Designing a nanobody against ketosteroid isomerase

Target, ketosteroid isomerase from Pseudomonadota: MTSDEQLIRRLYDGFNQRDMEGVLVALADDVAWANGMEGTHIHGRDAVREYWTYQWSVIDPSVEPLSFAQSDDGSTIVEVHQIVRDLQGQVLLDEVIHHAFVVQGGRVQRFDIVGPSELKNVSY

Starting nanobody, numbered sequentially along the chain: QVKLEESGGGLVQAGGSLRLSCAASGSTILLRVMGWFRQAPGKEREFVADISWSSGSTYYADSVKGRFTIYRDNYKNTVYLQMNSLKPEDTAVYYCNAKLPFTRRDYWGQGTQVTVSS

Predicted complex (target, then binder):
């Protein structure tokens, strides 16, 4: 298991446990983070804090990494089982999706949600 | 999972109108965008219109601006396409499309035929 993979697993674990400060320290100060709720990107730790604070107030997401791979551009691609519930526990979304991470200097510099066409260049 | 059911297609004379409907079932609170694409015989599928589920912001292909109107009913999880001033070149299979949060996967209906006779 690479150090990048270990970092990403800790990030998912912290996210699932709602460990806000533990997850934020894994991010670069100027991180670019895909806002999966809006289909946009947000920038910087403060923006990610605000985004997750809002997200966790309206839904209950959980993420389980299933496999890790490298893209041609050096990104780490993660196959993820994502279940999203409302705050009453009703399942709203249950999908296998893909995430891409750029890790630099032991911190996540960029996070993207990856579509099927982008996966064709991935080596497992 | 999300299922999409289109309705409202049919045969209409040029200059006429039709209203297409597409109902989403399954995960209804987490719709991000719904819209319409179309595919005429021998052509690639092309974008027609979409609407943001939360804000209601709309976007139209140039070929349909001023003639088509997209709107939604958030309570029924249904998107509508009002098609006015129809032309023979609007003849196509019309596909409902949905985009959900947290995924780049598109969801598609089975399509409904629209035929505009001259």
């Amino acid at each position: 298991m690479t150090s990048d993979e270990q970092l990403i697993r800790r990030l998912y674990d912290g996210f699932n446990q709602r460990d806000m400060e533990g997850v934020l320290v894994a991010l670069a100060d100027d991180v670019a983070w895909a806002n999966g709720m809006e289909g946009t990107h947000i920038h910087g730790r403060d923006a990610v804090r605000e985004y997750w604070t809002y997200q966790w107030s309206v839904i209950d997401p959980s993420v389980e990494p299933l496999s890790f791979a490298q893209s041609d551009d050096g990104s780490t691609i993660v196959e993820v089982h994502q279940i999203v519930r409302d705050l009453q526990g009703q399942v709203l979304l249950d999908e296998v999706i893909h995430h891409a991470f750029v890790v630099q200097g032991g911190r996540v510099q960029r996070f993207d949600i990856v579509g099927p066409s982008e996966l064709k260049n991935v080596s497992y | 999972q999300v299922k999409l059911e289109e309705s409202g297609g049919g045969l209409v004379q040029a200059g006429g109108s039709l209203r297409l409907s597409c109902a989403a079932s399954g995960s209804t609170i987490l719709l991000r965008v719904m819209g319409w694409f179309r595919q005429a015989p021998g052509k690639e599928r092309e974008f027609v219109a979409d609407i943001s589920w939360s804000s209601g912001s709309t976007y139209y292909a140039d070929s349909v601006k001023g003639r088509f109107t997209i709107y939604r009913d958030n309570y029924k999880n249904t998107v509508y396409l009002q098609m006015n001033s129809l032309k023979p070149e609007d003849t196509a299979v019309y596909y409902c499309n949905a985009k959900l949060p947290f995924t780049r996967r598109d969801y598609w209906g089975q399509g409904t035929q629209v035929t505009v006779s001259s």

All structures and effects on binding described here are computed predictions, not laboratory measurements.

1. The R32L+T103M+R105G mutant is predicted to bind far worse than the starting nanobody, which remains the parent sequence. In the parent, Arg32 of CDR1 rests against target Glu38. In CDR3, Thr103 grazes target Ile97 and Ile113, while Arg105 forms a salt bridge with target Glu95 and a hydrogen bond to the backbone of target Val96. The mutant cannot be placed reliably. Removing arginines beside acidic residues is a plausible cost, but the swaps cannot be judged separately.

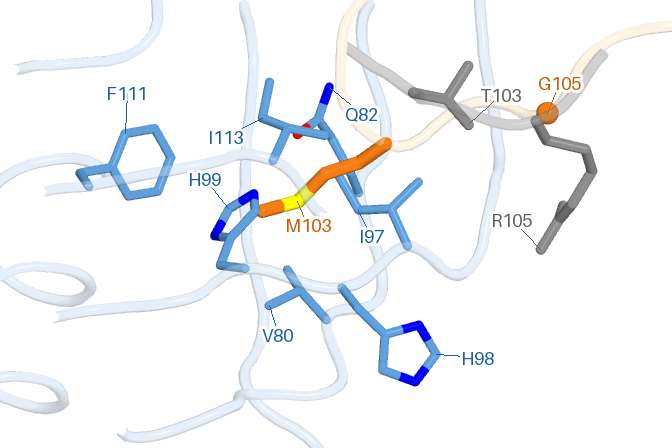
T103M and R105G overlaid on the parent's pose, with old side chains gray, new ones orange and target residues, including Ile97 and Ile113, blue. Each close-up shows one of several predicted models, with close polar atoms joined by dashes; some don't hold up in repeat predictions, and the text doesn't count them.

2. R105P versus the parent sequence: predicted binding is worse. Proline at this CDR3 position can supply neither the charge that pairs with target Glu95 nor the hydrogen bond to target Val96, and it restricts the loop's backbone. The mutant's placement is uncertain, so either effect could be responsible. Arg105 stays.

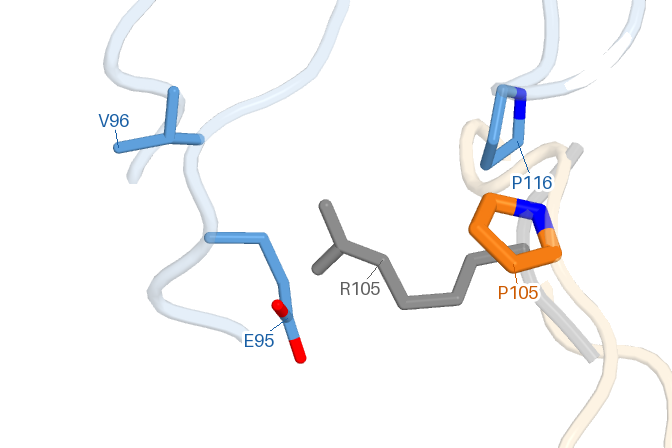
R105P beside target Glu95, Val96 and Pro116.

3. L30P, applied to the parent sequence, yields a looser predicted binder and is dropped. Leu30 in CDR1 makes hydrophobic contact with target Leu92. No dependable arrangement emerges for the mutant, but proline's compact ring probably reaches less far and may also reshape the loop.

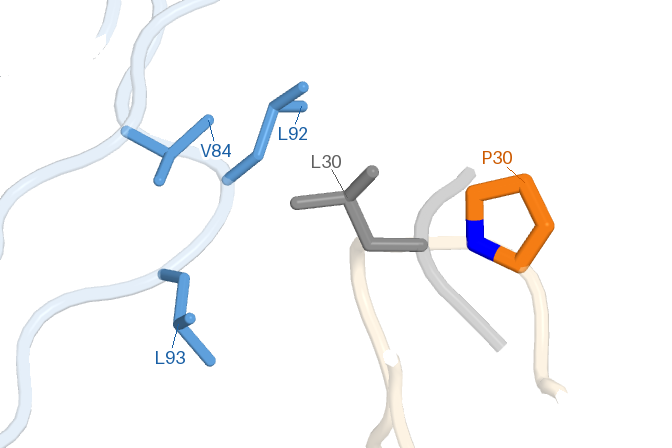
L30P with target Val84, Leu92 and Leu93.

4. The R32T+P101Y+F102S mutant falls far short of the parent sequence in modelled binding and is set aside. The parent's Phe102, in CDR3, nestles among target Gly36, Met37, Gln55, Ile59, Gln82 and Val84, with a backbone-to-backbone hydrogen bond to Gly36. Its neighbor Pro101 only brushes the target. Serine would probably leave this partly hydrophobic pocket underfilled, although the mutant has no trustworthy pose, and losing binder Arg32 or adding the tyrosine may also matter.

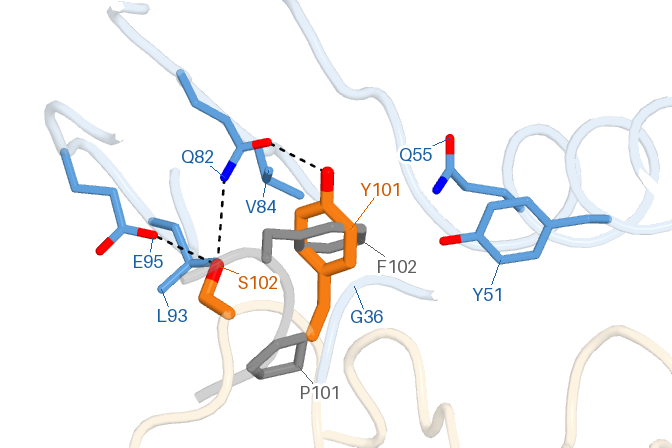
F102S and P101Y among target residues including Gly36, Gln55, Gln82 and Val84.

5. The L100I mutant is expected to bind worse than the parent sequence, so Leu100 is kept. This CDR3 residue lies against target Leu93. Isoleucine is similarly hydrophobic but branches closer to the backbone, which suggests a problem of shape. With the mutant's position unresolved, the contacts cannot confirm this.

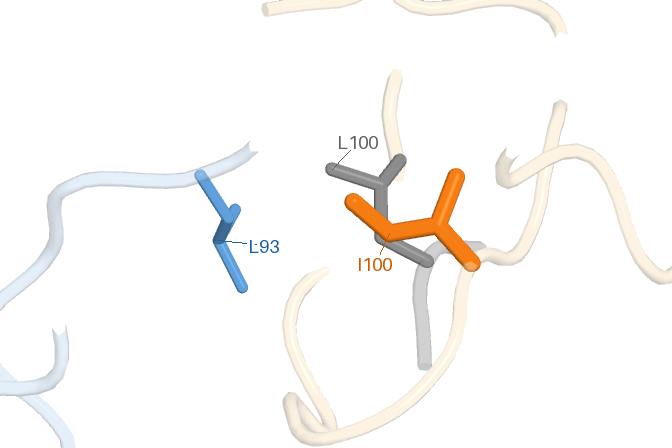
L100I next to target Leu93.

6. For L30N against the parent sequence, the prediction is weaker binding, and the swap is discarded. Asparagine puts a polar amide where the binder's leucine meets target Leu92, and no reliable complex results. Together with L30P, this suggests that the position needs a nonpolar side chain with leucine's reach.

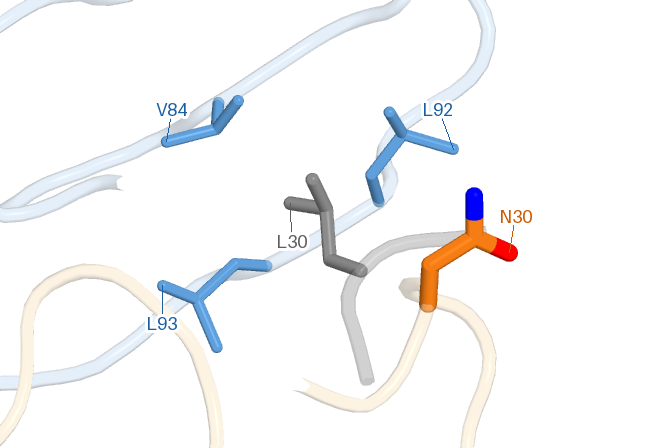
L30N near target Val84, Leu92 and Leu93.

7. Applying R32K+P101R+F102L yields a tighter predicted binder, which becomes the parent sequence. Where proline made only glancing contact, binder Arg101 presses against target Met37, hydrogen-bonds to its backbone and forms a salt bridge with target Glu38. Binder Leu102 keeps the backbone bond to target Gly36 and most of the pocket contacts, losing target Gln55 but gaining a hydrogen bond from its own backbone to target Gln82. Binder Lys32 merely skims the surface around target Glu38. Elsewhere, target Leu93 now meets binder Leu30 and Thr103 instead of Leu100, and Thr103 gains a hydrogen bond to target Glu95. The loops appear to settle differently, and no single swap can take the credit.

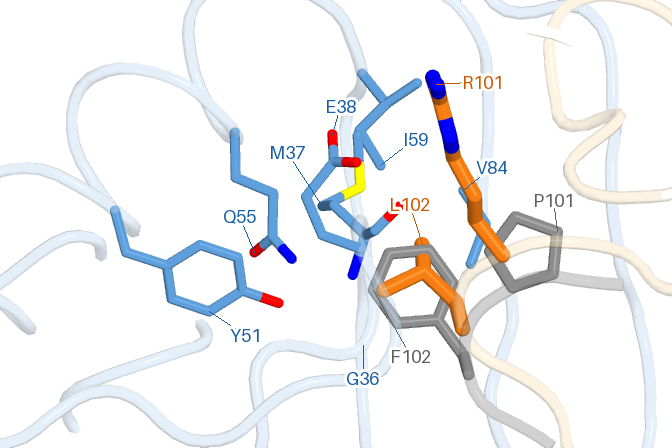
F102L and P101R with target residues including Gly36, Met37, Glu38, Ile59 and Val84.

8. In predicted binding, T103H underperforms the new parent sequence and is not kept. Binder Thr103 touches target Leu93 and hydrogen-bonds to target Glu95, a mixed role that suits a small side chain bearing both a methyl and a hydroxyl. Histidine's ring may be too large for that role, though its placement is uncertain.

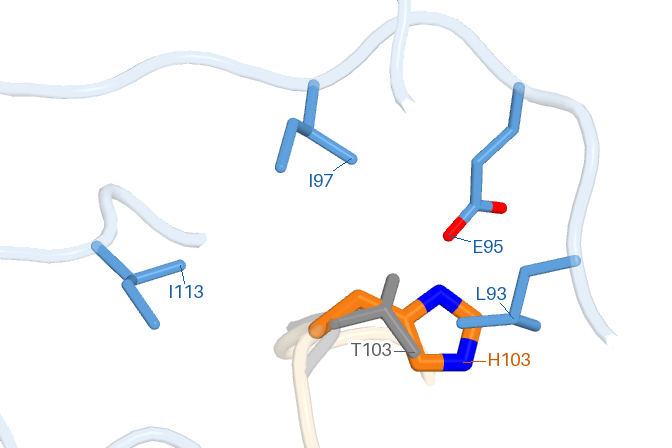
T103H beside target Leu93, Glu95, Ile97 and Ile113.

9. The L102K mutant is predicted to bind far worse than the parent sequence, which stands. Binder Leu102 sits against the nonpolar side chains of target Met37, Ile59 and Val84. The mutant finds no convincing pose, probably because burying lysine there would strip water from its charge without supplying a partner.

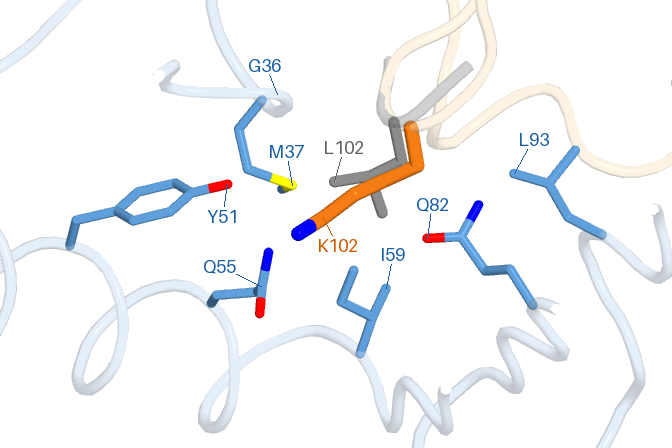
L102K overlaid on the parent's pose, near target Gly36, Met37, Ile59 and Gln82.

10. L102Y versus the parent sequence: computed binding is worse, and leucine stays. Binder Tyr102 preserves the backbone hydrogen bonds to target Gly36 and Gln82 and still meets target Ile59. It picks up target Gln55 but gives up packing against target Gly36, Met37 and Val84. Phenylalanine reached all of these in the starting design, so the trouble may be the added hydroxyl more than the ring itself.

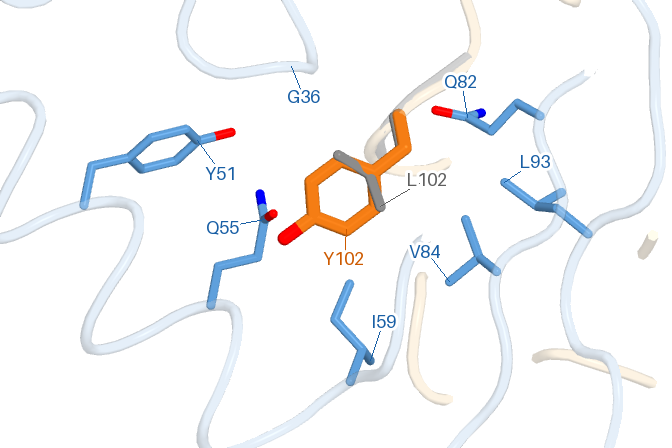
L102Y among target residues including Gly36, Gln55, Ile59, Gln82 and Val84.

11. K32R yields a far tighter predicted binder and becomes the parent sequence. It restores the original CDR1 residue while keeping P101R+F102L. Lysine only grazes target Met37, Glu38 and Gly39, whereas arginine lies firmly against Glu38 and Gly39. Both side chains are positive, so the gain probably comes from arginine's reach and broad, flat guanidinium group. Mutant 7 thus improved despite R32K: a favorable combination can conceal a harmful swap.

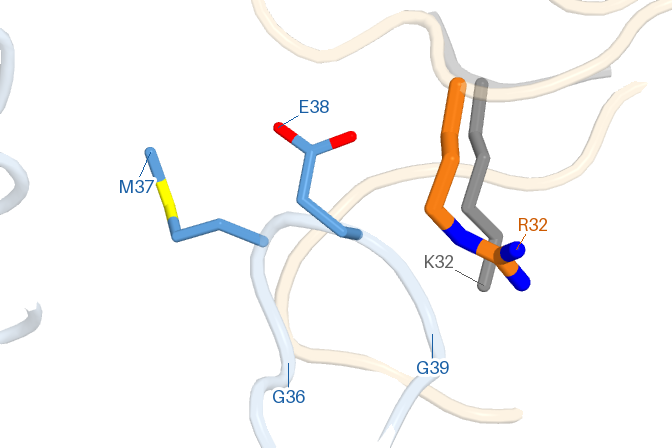
K32R alongside target Gly36, Met37, Glu38 and Gly39.

12. The S27D+L30S+T103K mutant trails the parent sequence by a wide margin in modelled binding and is dropped. In the parent's CDR1, Ser27 contacts target Leu92 and hydrogen-bonds to its backbone, while Leu30 now reaches target Ile59, Leu92 and Leu93. Binder Thr103 still spans target Leu93 and Glu95. The swaps bring charged or polar groups to a largely hydrophobic patch, a likely mismatch, but no pose is dependable and their separate effects are unknown.

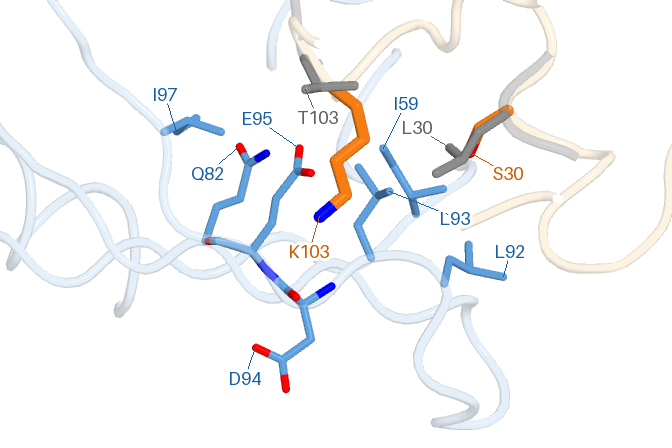
T103K and L30S overlaid on the parent's pose, near target Ile59, Leu92, Leu93 and Glu95.

13. The S27G mutant is expected to bind far worse than the parent sequence, so Ser27 is retained. Glycine removes the small side chain at the binder's contact with target Leu92, and the complex can no longer be modelled with confidence. Loss of the hydrogen bond to that residue's backbone, greater flexibility in CDR1, or both could explain so large an effect.

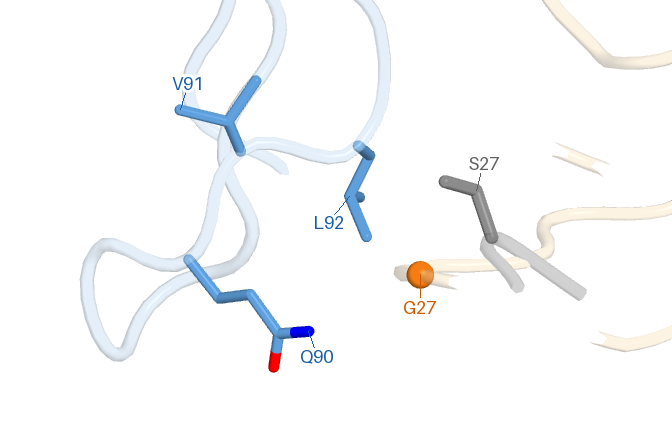
S27G overlaid on the parent's pose, beside target Gln90, Val91 and Leu92.

14. For R101M against the parent sequence, the prediction is better binding, and the swap is carried forward. Binder Met101 stays against target Met37 but gives up arginine's hydrogen bond to that backbone and its salt bridge with target Glu38. Binder Leu102 also loses its packing against target Met37 and Ile59. The contacts therefore do not explain the gain. One possibility is that methionine covers target Met37 without the cost of partly burying a charge.

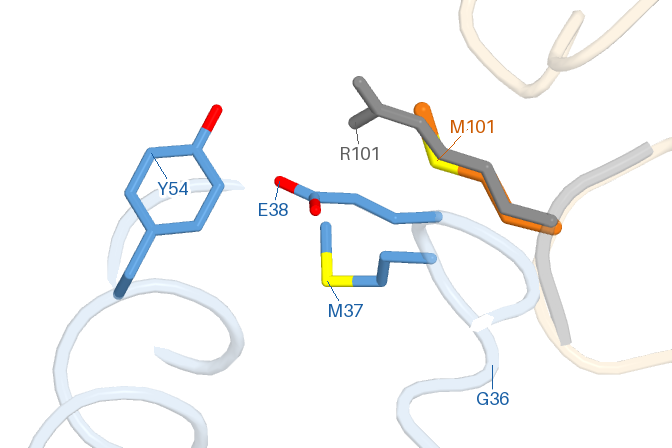
R101M with target Gly36, Met37, Glu38 and Tyr54.

15. Applying L30F+L102I+Y107W yields a far looser predicted binder, leaving the parent sequence unchanged. In the parent, Leu30 fits among target Ile59, Val84, Leu92 and Leu93, and Leu102 meets target Gly36 and Val84 while keeping its backbone hydrogen bonds. Tyr107, in CDR3, lightly touches target Leu93 and Glu95. The mutant has no reliable placement. Extra bulk or altered branching may spoil the fit, but no one swap can be blamed.

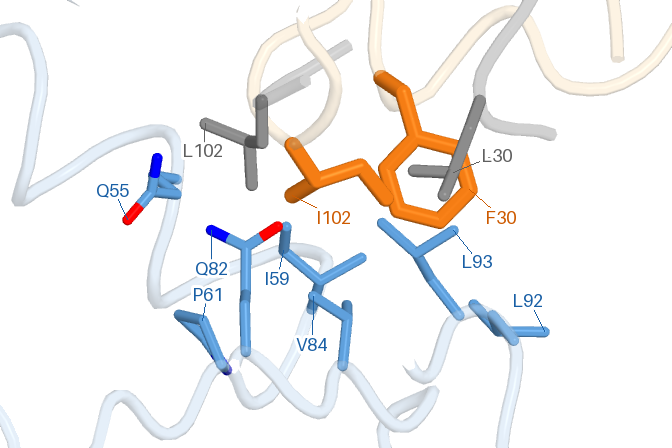
L102I and L30F among target residues including Ile59, Gln82, Val84, Leu92 and Leu93.

The best design overall is mutant 14, which differs from the start by P101M+F102L. Its interface is modelled with confidence, and it is predicted to bind far better than the starting nanobody.

Final sequence: QVKLEESGGGLVQAGGSLRLSCAASGSTILLRVMGWFRQAPGKEREFVADISWSSGSTYYADSVKGRFTIYRDNYKNTVYLQMNSLKPEDTAVYYCNAKLMLTRRDYWGQGTQVTVSS

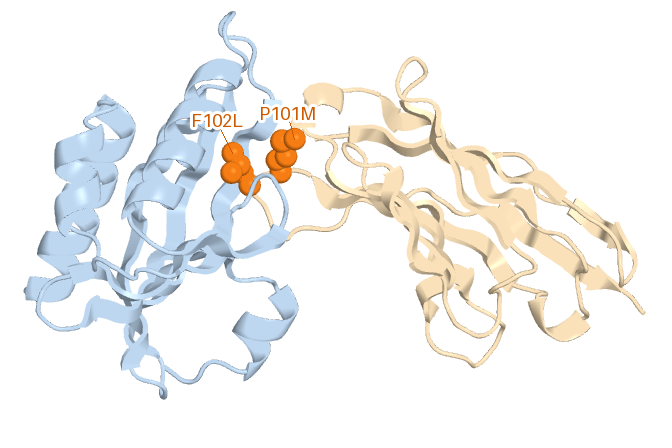
The whole final complex, with the target pale blue, the binder pale orange and the side chains changed by P101M+F102L as orange spheres.

The predictions favor a binder whose CDR3 combines nonpolar packing with backbone hydrogen bonds. At binder position 102 they favor leucine, which meets target Val84 while its backbone bonds to target Gly36 and Gln82. At 101 they prefer methionine to arginine against target Met37, and at 103 a small threonine serves both target Leu93 and Glu95. Binder Arg105 pairs with target Glu95, and binder Arg104 with target Glu118, although position 104 is never varied.

In CDR1, the predictions favor serine at 27 against target Leu92, leucine at 30 in the hydrophobic patch of target Ile59, Val84, Leu92 and Leu93, and arginine at 32 across target Met37, Glu38 and Gly39. Binder Ile29 and the framework's Gln1 also contact the target's Leu92 to Asp94 stretch, but remain untested.

The predictions argue against lysine or tyrosine at binder position 102, proline or asparagine at 30, glycine at 27, histidine at 103 and proline at 105. Even lysine for Arg32 and isoleucine for Leu100 weaken computed binding, so this target appears to want the right side-chain shape as well as the right charge or hydrophobicity.